# Editing a minibinder against a GreA/GreB C-terminal domain protein

The target was a Chloroflexota bacterium protein containing a transcription elongation factor GreA/GreB C-terminal domain.

Target sequence: MARRGTSGQPRSHICGGLPVTESKDMVRVGSRVCVNDADGPVEFSIVVPAEADVAEARVSAESPLGRALLGRHVGDEVRYRAPGGVLAVTVVEVHG

Its site combined nonpolar strand and helix residues, including Val42, Phe44 and Leu65, with loops bearing Asp37, Asp39, Val54 and Ala55.

The starting 64-residue minibinder: SNLMLRLRIFLVNDKGERRVVEVDVLEKYLEEAVRLLTRLVKANYPADWTFRVTVEPIGIAPPQ

The two are predicted to dock like this:
Amino acid sequence: MARRGTSGQPRSHICGGLPVTESKDMVRVGSRVCVNDADGPVEFSIVVPAEADVAEARVSAESPLGRALLGRHVGDEVRYRAPGGVLAVTVVEVHG
Amino acid sequence: SNLMLRLRIFLVNDKGERRVVEVDVLEKYLEEAVRLLTRLVKANYPADWTFRVTVEPIGIAPPQ
Repeated sequence: MARRGTSGQPRSHICGGLPVTESKDMVRVGSRVCVNDADGPVEFSIVVPAEADVAEARVSAESPLGRALLGRHVGDEVRYRAPGGVLAVTVVEVHG
Repeated sequence: SNLMLRLRIFLVNDKGERRVVEVDVLEKYLEEAVRLLTRLVKANYPADWTFRVTVEPIGIAPPQ
């Protein structure tokens, strides 16, 4: 079961492809979340640790960012400790 | 170019635990893939982990 991309391009993780008006606003396990920082927007899913997969943009609920995001709402700025220092992101969209 | 590259991120923590994240990507998307995957590594791993990135060619992607 080799994983490969059809064209080898990374999946686009640009926010704004989701129906924003129906986005319910609290992050939980199972949510798809878009966050923004100095490097721009990125979208990922919050999952249980066993399902975490960086290559598939699945972030563990028990990771630094995952824990910081649980219970947050669109517009919240969160900080977390990561390799290389403290990072901050703002929640832009929550779906699911 | 349809050159396919294998991007690997090697992670290690202070206790010597190791992980590898691997993605195959077209050369033209390499910069974006590196930026995205390092952000996701930083999102998924605590501060006591460090990582490094390697890239190697693996062939030519088939035509679409």

All structures and binding effects here, however plausible, were computed rather than measured. Each mutant was made from the best design so far, called the parent sequence.

## 1. A33V+L37H+N44E

The binder's helix residues Ala33, Leu37 and Asn44 had no assignable contacts, because the starting design could not be placed reliably. Predicted binding was stronger, and this mutant became the parent sequence.

Val33 only grazed target Ser7. His37 packed against target Val54 and Ala55, and Glu44 against Val54 and Ser60, hydrogen-bonding to the backbones of Ala55 and Ser60, respectively. Polar side chains meeting exposed backbone may have anchored the helix, though no edit was tested alone.

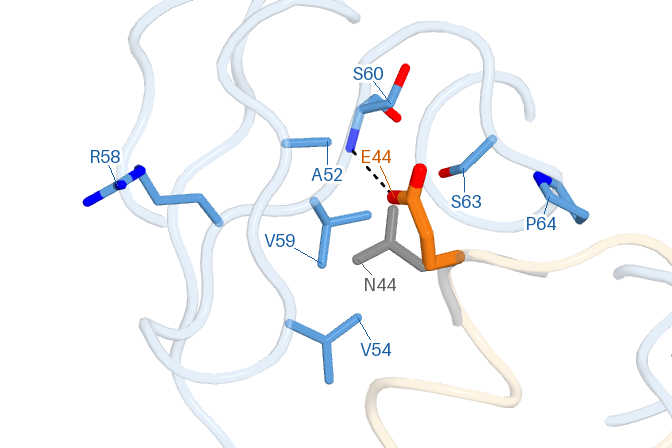
N44E near target Val54 and Ser60, with the old side chain gray, the new one orange and target residues blue. Throughout, dashed lines are the polar contacts of just the one model drawn; the text follows the consensus of the predictions, so the two can differ.

## 2. E44T

Threonine replaced the binder's Glu44, which touched target Val54 and bonded to the Ser60 backbone. Predicted affinity was far lower, and no reliable binding arrangement remained. Threonine can hydrogen-bond too, but was probably too short to reach.

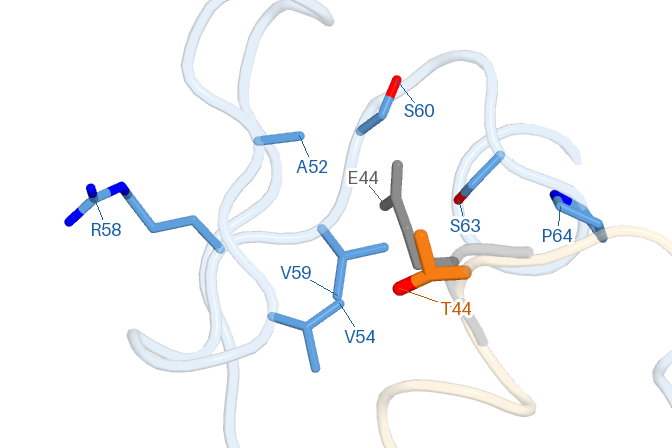
E44T beside target Val54 and Ser60.

## 3. E32D

This edit shortened Glu32, a binder helix residue resting on target Pro10. The mutant scored below the parent sequence.

Asp32 made no consistent contact. Backbone bonds from binder Glu22 and Asp24 to target Arg3 and Gly5 also disappeared, as did Glu44's packing against target Ser60. With charge unchanged, reach or aspartate's poorer fit in helices may have mattered.

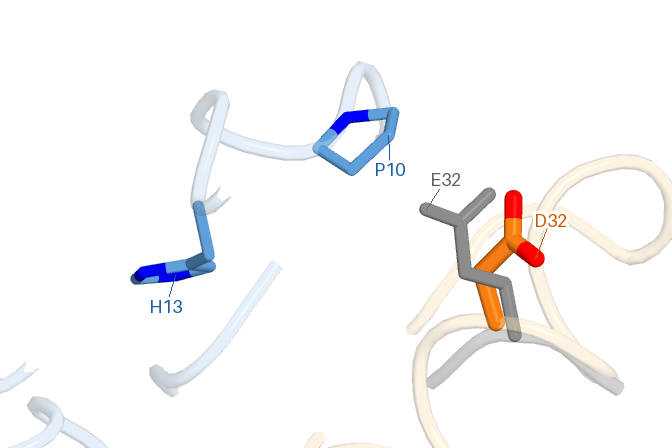
E32D with target Pro10 and His13.

## 4. Y45R

The binder's loop residue Tyr45 lightly touched target Val54, Pro64, Ala82 and Pro83. With arginine there, the design was predicted to bind far worse and had no dependable placement. These nonpolar surroundings may have suited a ring better than a charge.

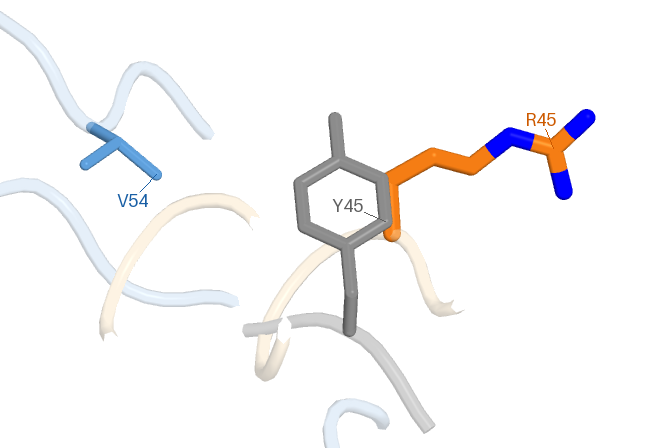
Y45R next to target Val54.

## 5. V21Y+E22T+Y45V

In the binder's second strand, Val21 lay against target Val54 and Ala55, while Glu22 formed a salt bridge with target Arg4 and backbone bonds with Arg3 and Gly5. Binder Tyr45, with its glancing contacts, changed too. Predicted binding was much weaker.

The new contacts could not be established. Crowding at position 21, a lost charge pair or the missing ring at 45 could each have contributed.

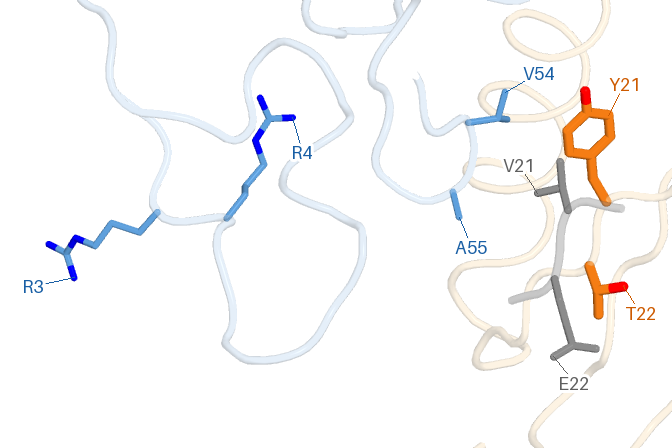
E22T and V21Y with target Arg3, Arg4, Val54 and Ala55.

## 6. E32R+A43E

Binder Glu32 touched target Pro10, while Ala43, near the helix end, sat against target Leu65 and bonded through its backbone to Ser63 and Leu65. Predicted affinity was about the same, and the parent sequence was kept.

The binder sat differently. Arg32 met target Ala57, while Glu43 packed among target Pro64, Leu65, Tyr80 and Leu87, hydrogen-bonding to Tyr80 and the backbones of Leu65 and Gly84. One set of contacts apparently replaced another of similar worth.

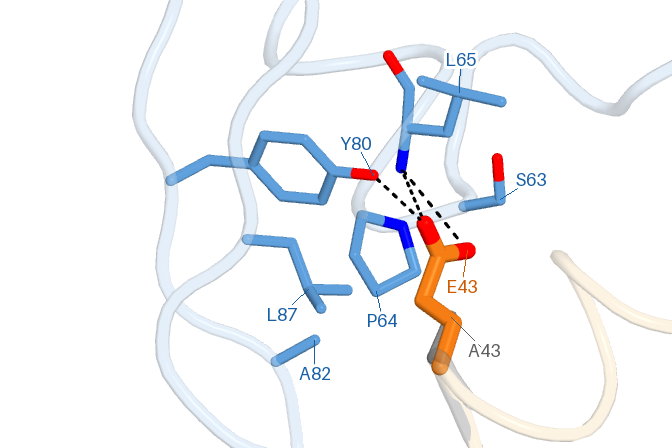
A43E near target Pro64, Leu65, Tyr80 and Leu87, with the old binder laid onto the new pose.

## 7. R6H+L40M

Arg6, in the binder's first strand, lay near the like-charged target Arg4, and helix residue Leu40 packed against target Phe44 and Ala57. This mutant scored far below the parent sequence.

No convincing complex emerged. Any relief of repulsion may have been outweighed by losing leucine's fit against the nonpolar patch, although the edits were not separated.

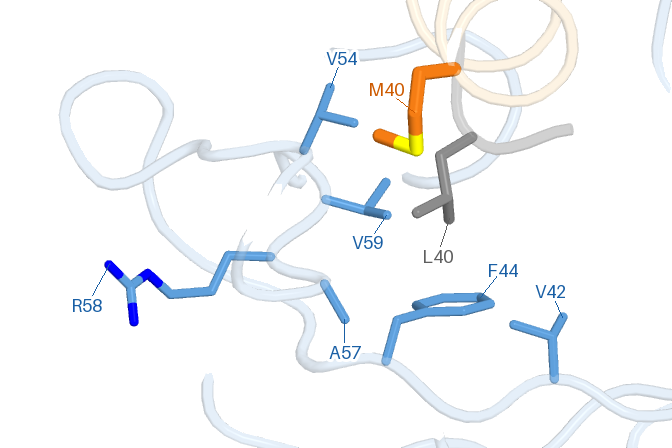
L40M among target Val42, Phe44 and Ala57.

## 8. V25F+A43I

The binder's strand residue Val25 brushed target Ser7, and Ala43 held its backbone against target Ser63 and Leu65. Enlarging both made predicted binding far weaker, leaving the binder's position uncertain. Branched isoleucine may have obstructed that close backbone approach. Size alone was an incomplete explanation, since glutamate had been accommodated in another pose.

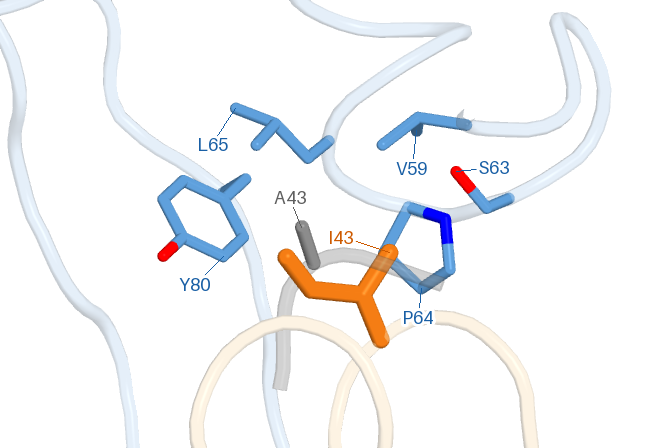
A43I near target Ser63, Leu65 and Tyr80.

## 9. V25Y+R39H

Binder Val25 changed again, now with helix residue Arg39, which formed a salt bridge with target Asp37, bonded to the Gly40 backbone and touched Asp39 and Val42. Predicted affinity was much lower, with no trustworthy placement. Shorter, mostly neutral histidine probably served this acidic loop poorly, though Tyr25 may also have hurt the binder.

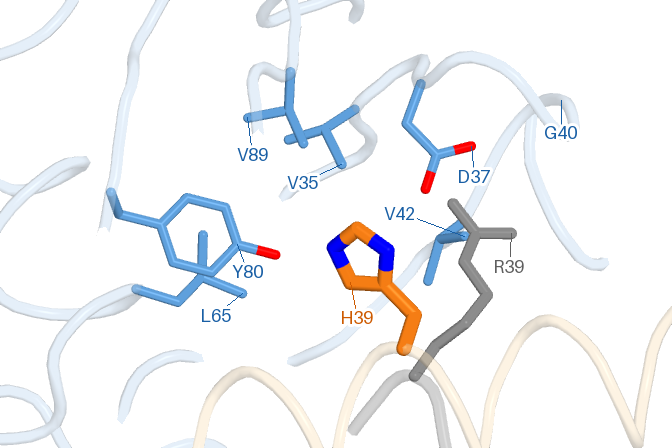
R39H with target Asp37, Gly40 and Val42.

## 10. V25F+L36K

On the binder, Val25 skimmed target Ser7 and helix residue Leu36 leaned on target Val42. The mutant was predicted to bind far better and became the parent sequence.

Phe25 had no lasting target contact, and Lys36 only grazed target Val42 and Ala57. Binder Asp24 lost its backbone bond to target Gly5, while Tyr29 and Glu44 stopped packing against target Gly8 and Ser60. These contacts did not explain the gain. The tolerance of V25F here did suggest that A43I had been the trouble in mutant 8.

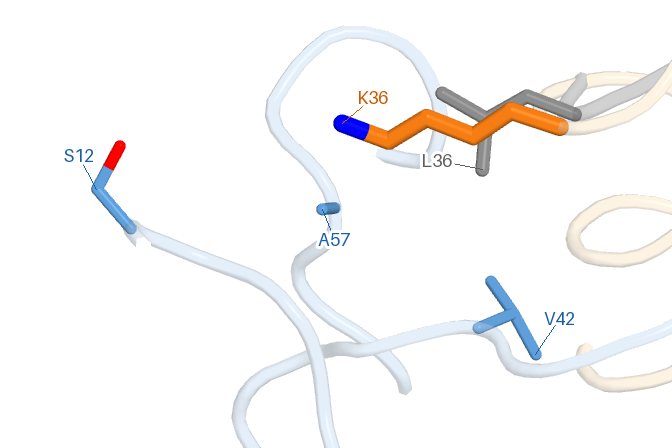
L36K near target Ser12, Val42 and Ala57.

## 11. K42R+A47M

The binder's helix residue Lys42 rested on target Leu87, and its loop residue Ala47 on target Arg81. The pair of edits scored far below the parent sequence.

Both contacts survived, with Arg42 also reaching target Pro83 and Met47 reaching target Ala82. The contacts offered no clear cause, but touching more of the target was evidently not enough.

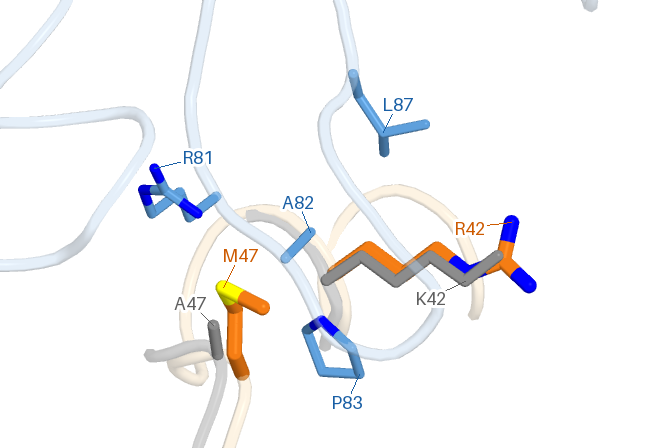
K42R and A47M beside target Arg81, Ala82, Pro83 and Leu87.

## 12. V20E+H37G+K42P

Binder Val20, in the second strand, had no regular target partner, whereas His37 engaged target Val54 and Ala55, and Lys42 met target Leu87. Predicted binding was far weaker, and the complex was poorly defined. Glycine removed the histidine side chain, and both glycine and proline tend to destabilize helices, so the fold itself may have suffered.

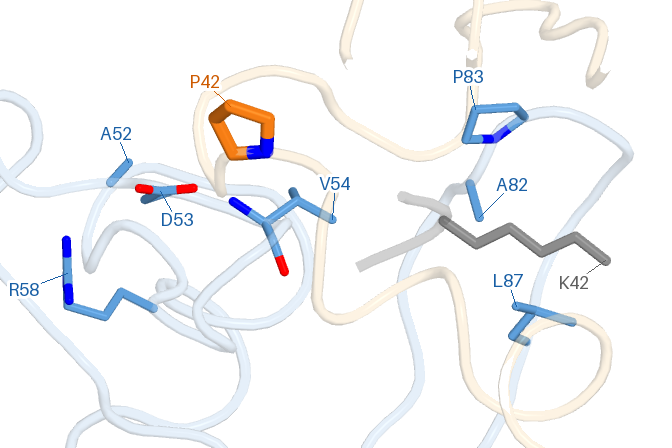
K42P with target Ala82, Pro83 and Leu87, the mutant laid onto the earlier design's pose.

## 13. R35N+H37W

In the binder's helix, Arg35 lightly touched target Asp39, and His37 bonded to the target's Ala55 backbone. Predicted affinity fell sharply, and no placement was credible. Tryptophan may have been too bulky to reproduce histidine's bond, while asparagine removed a positive charge near the acidic loop.

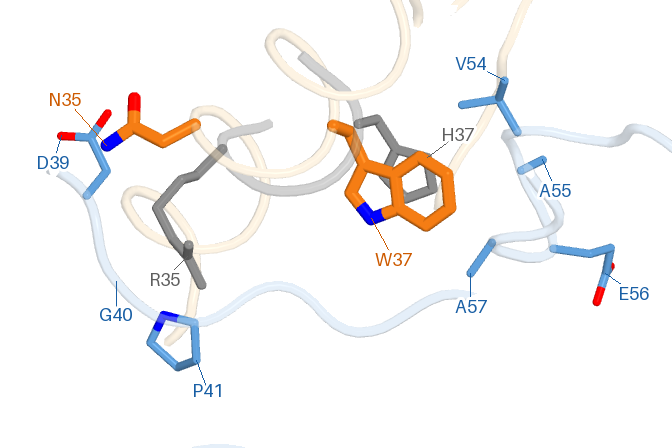
H37W and R35N with target Asp39, Val54 and Ala55.

## 14. K42A+A43V+F51H

Binder Lys42, Ala43 and third-strand Phe51 lay against target Leu87, Leu65 and Pro83, respectively. The mutant was predicted to bind much worse, with no settled position. Valine branches near the backbone like isoleucine, suggesting the same difficulty at 43, though reduced nonpolar contact at 42 or 51 was also plausible.

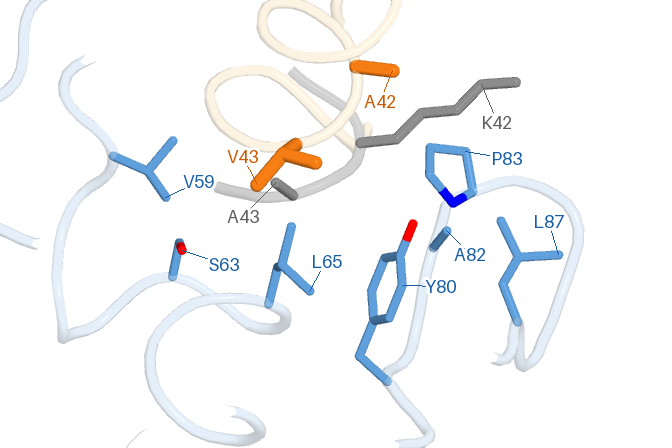
A43V and K42A near target Ser63, Leu65 and Leu87.

## 15. L40F+Y45M

The binder's Leu40 nestled against target Val42, Phe44 and Ala57, while Tyr45 skirted target Val54, Pro64 and Arg81 through Pro83. This mutant scored far below the parent sequence and could not be positioned reliably. Phenylalanine may have overfilled the patch, or the tyrosine ring may have been needed to shape the binder's loop.

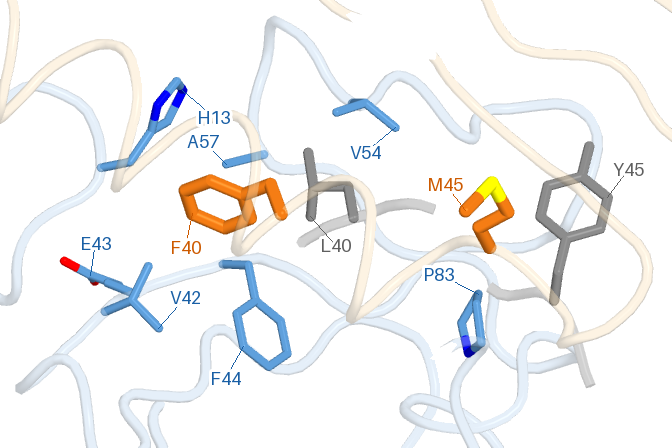
L40F and Y45M with target Val42, Phe44, Ala57 and Pro83.

## 16. R35M+L40I+Y45H

These edits replaced binder Arg35 beside target Asp39, Leu40 on the nonpolar patch and the lightly touching Tyr45. Predicted binding was much weaker, and the new contacts were indeterminate. Isoleucine matches leucine in size, so shape may have mattered at 40, but either accompanying edit could have caused the loss.

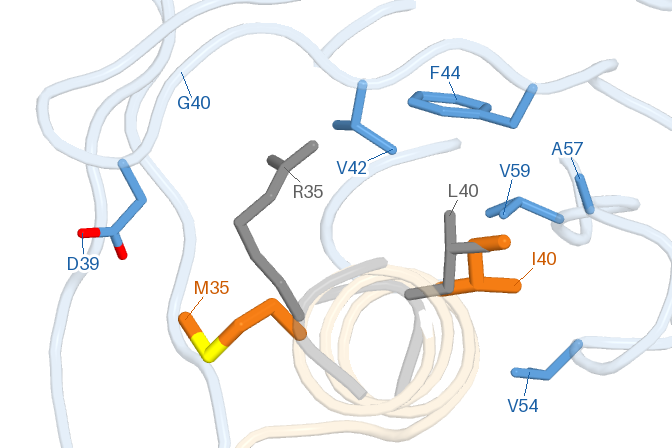
L40I and R35M near target Asp39, Val42 and Phe44, the mutant laid onto the earlier design's pose.

## 17. E31K

This edit reversed the charge of Glu31, a binder helix residue without persistent target contact. Predicted affinity was far higher, and the edit was kept.

Lys31 had no steady partner either, but binder Arg35 now packed against target Gly40, while Arg39 stopped packing against target Asp39. A more positive helix may have suited the acidic loop from a distance.

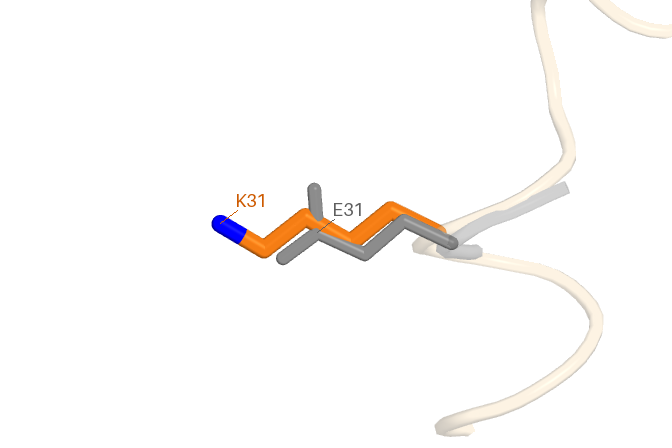
E31K, with no target residue close enough to be drawn.

## What the target wanted from a binder

Mutant 17 was the best design, carrying V25F+E31K+A33V+L36K+L37H+N44E. It was predicted to bind far better than the start, with a confidently modelled interface.

Final sequence: SNLMLRLRIFLVNDKGERRVVEVDFLEKYLKEVVRKHTRLVKAEYPADWTFRVTVEPIGIAPPQ

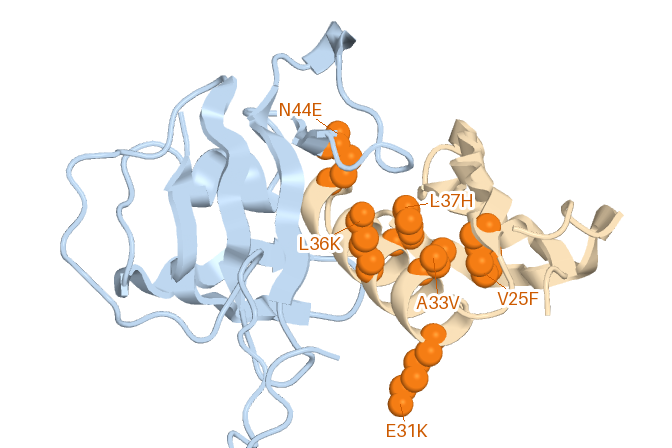
The final complex, with the target pale blue, the binder pale orange and side chains differing from the start as orange spheres.

The predictions favored a helix that was positive toward the target's acidic loop. Binder Arg39 paired with target Asp37, Arg35 bonded to the target backbone from Asp39 to Pro41, and lysine outperformed glutamate at binder position 31. They also favored binder Leu40 on the nonpolar patch, little Ala43 against target Leu65, and polar His37 and Glu44 reaching the target's Ala55 and Ser60 backbones. Around these, binder Val21, Val23, Lys42, Pro46 and Phe51 supplied further packing.

The predictions argued against shortening binder Glu32 or Glu44, or placing arginine at 45. Less certainly, because the edits came in groups, they disfavored replacing His37, Arg39 or Leu40, branching near the backbone at 43, enlarging 42 and 47 together, and putting glycine or proline in the helix.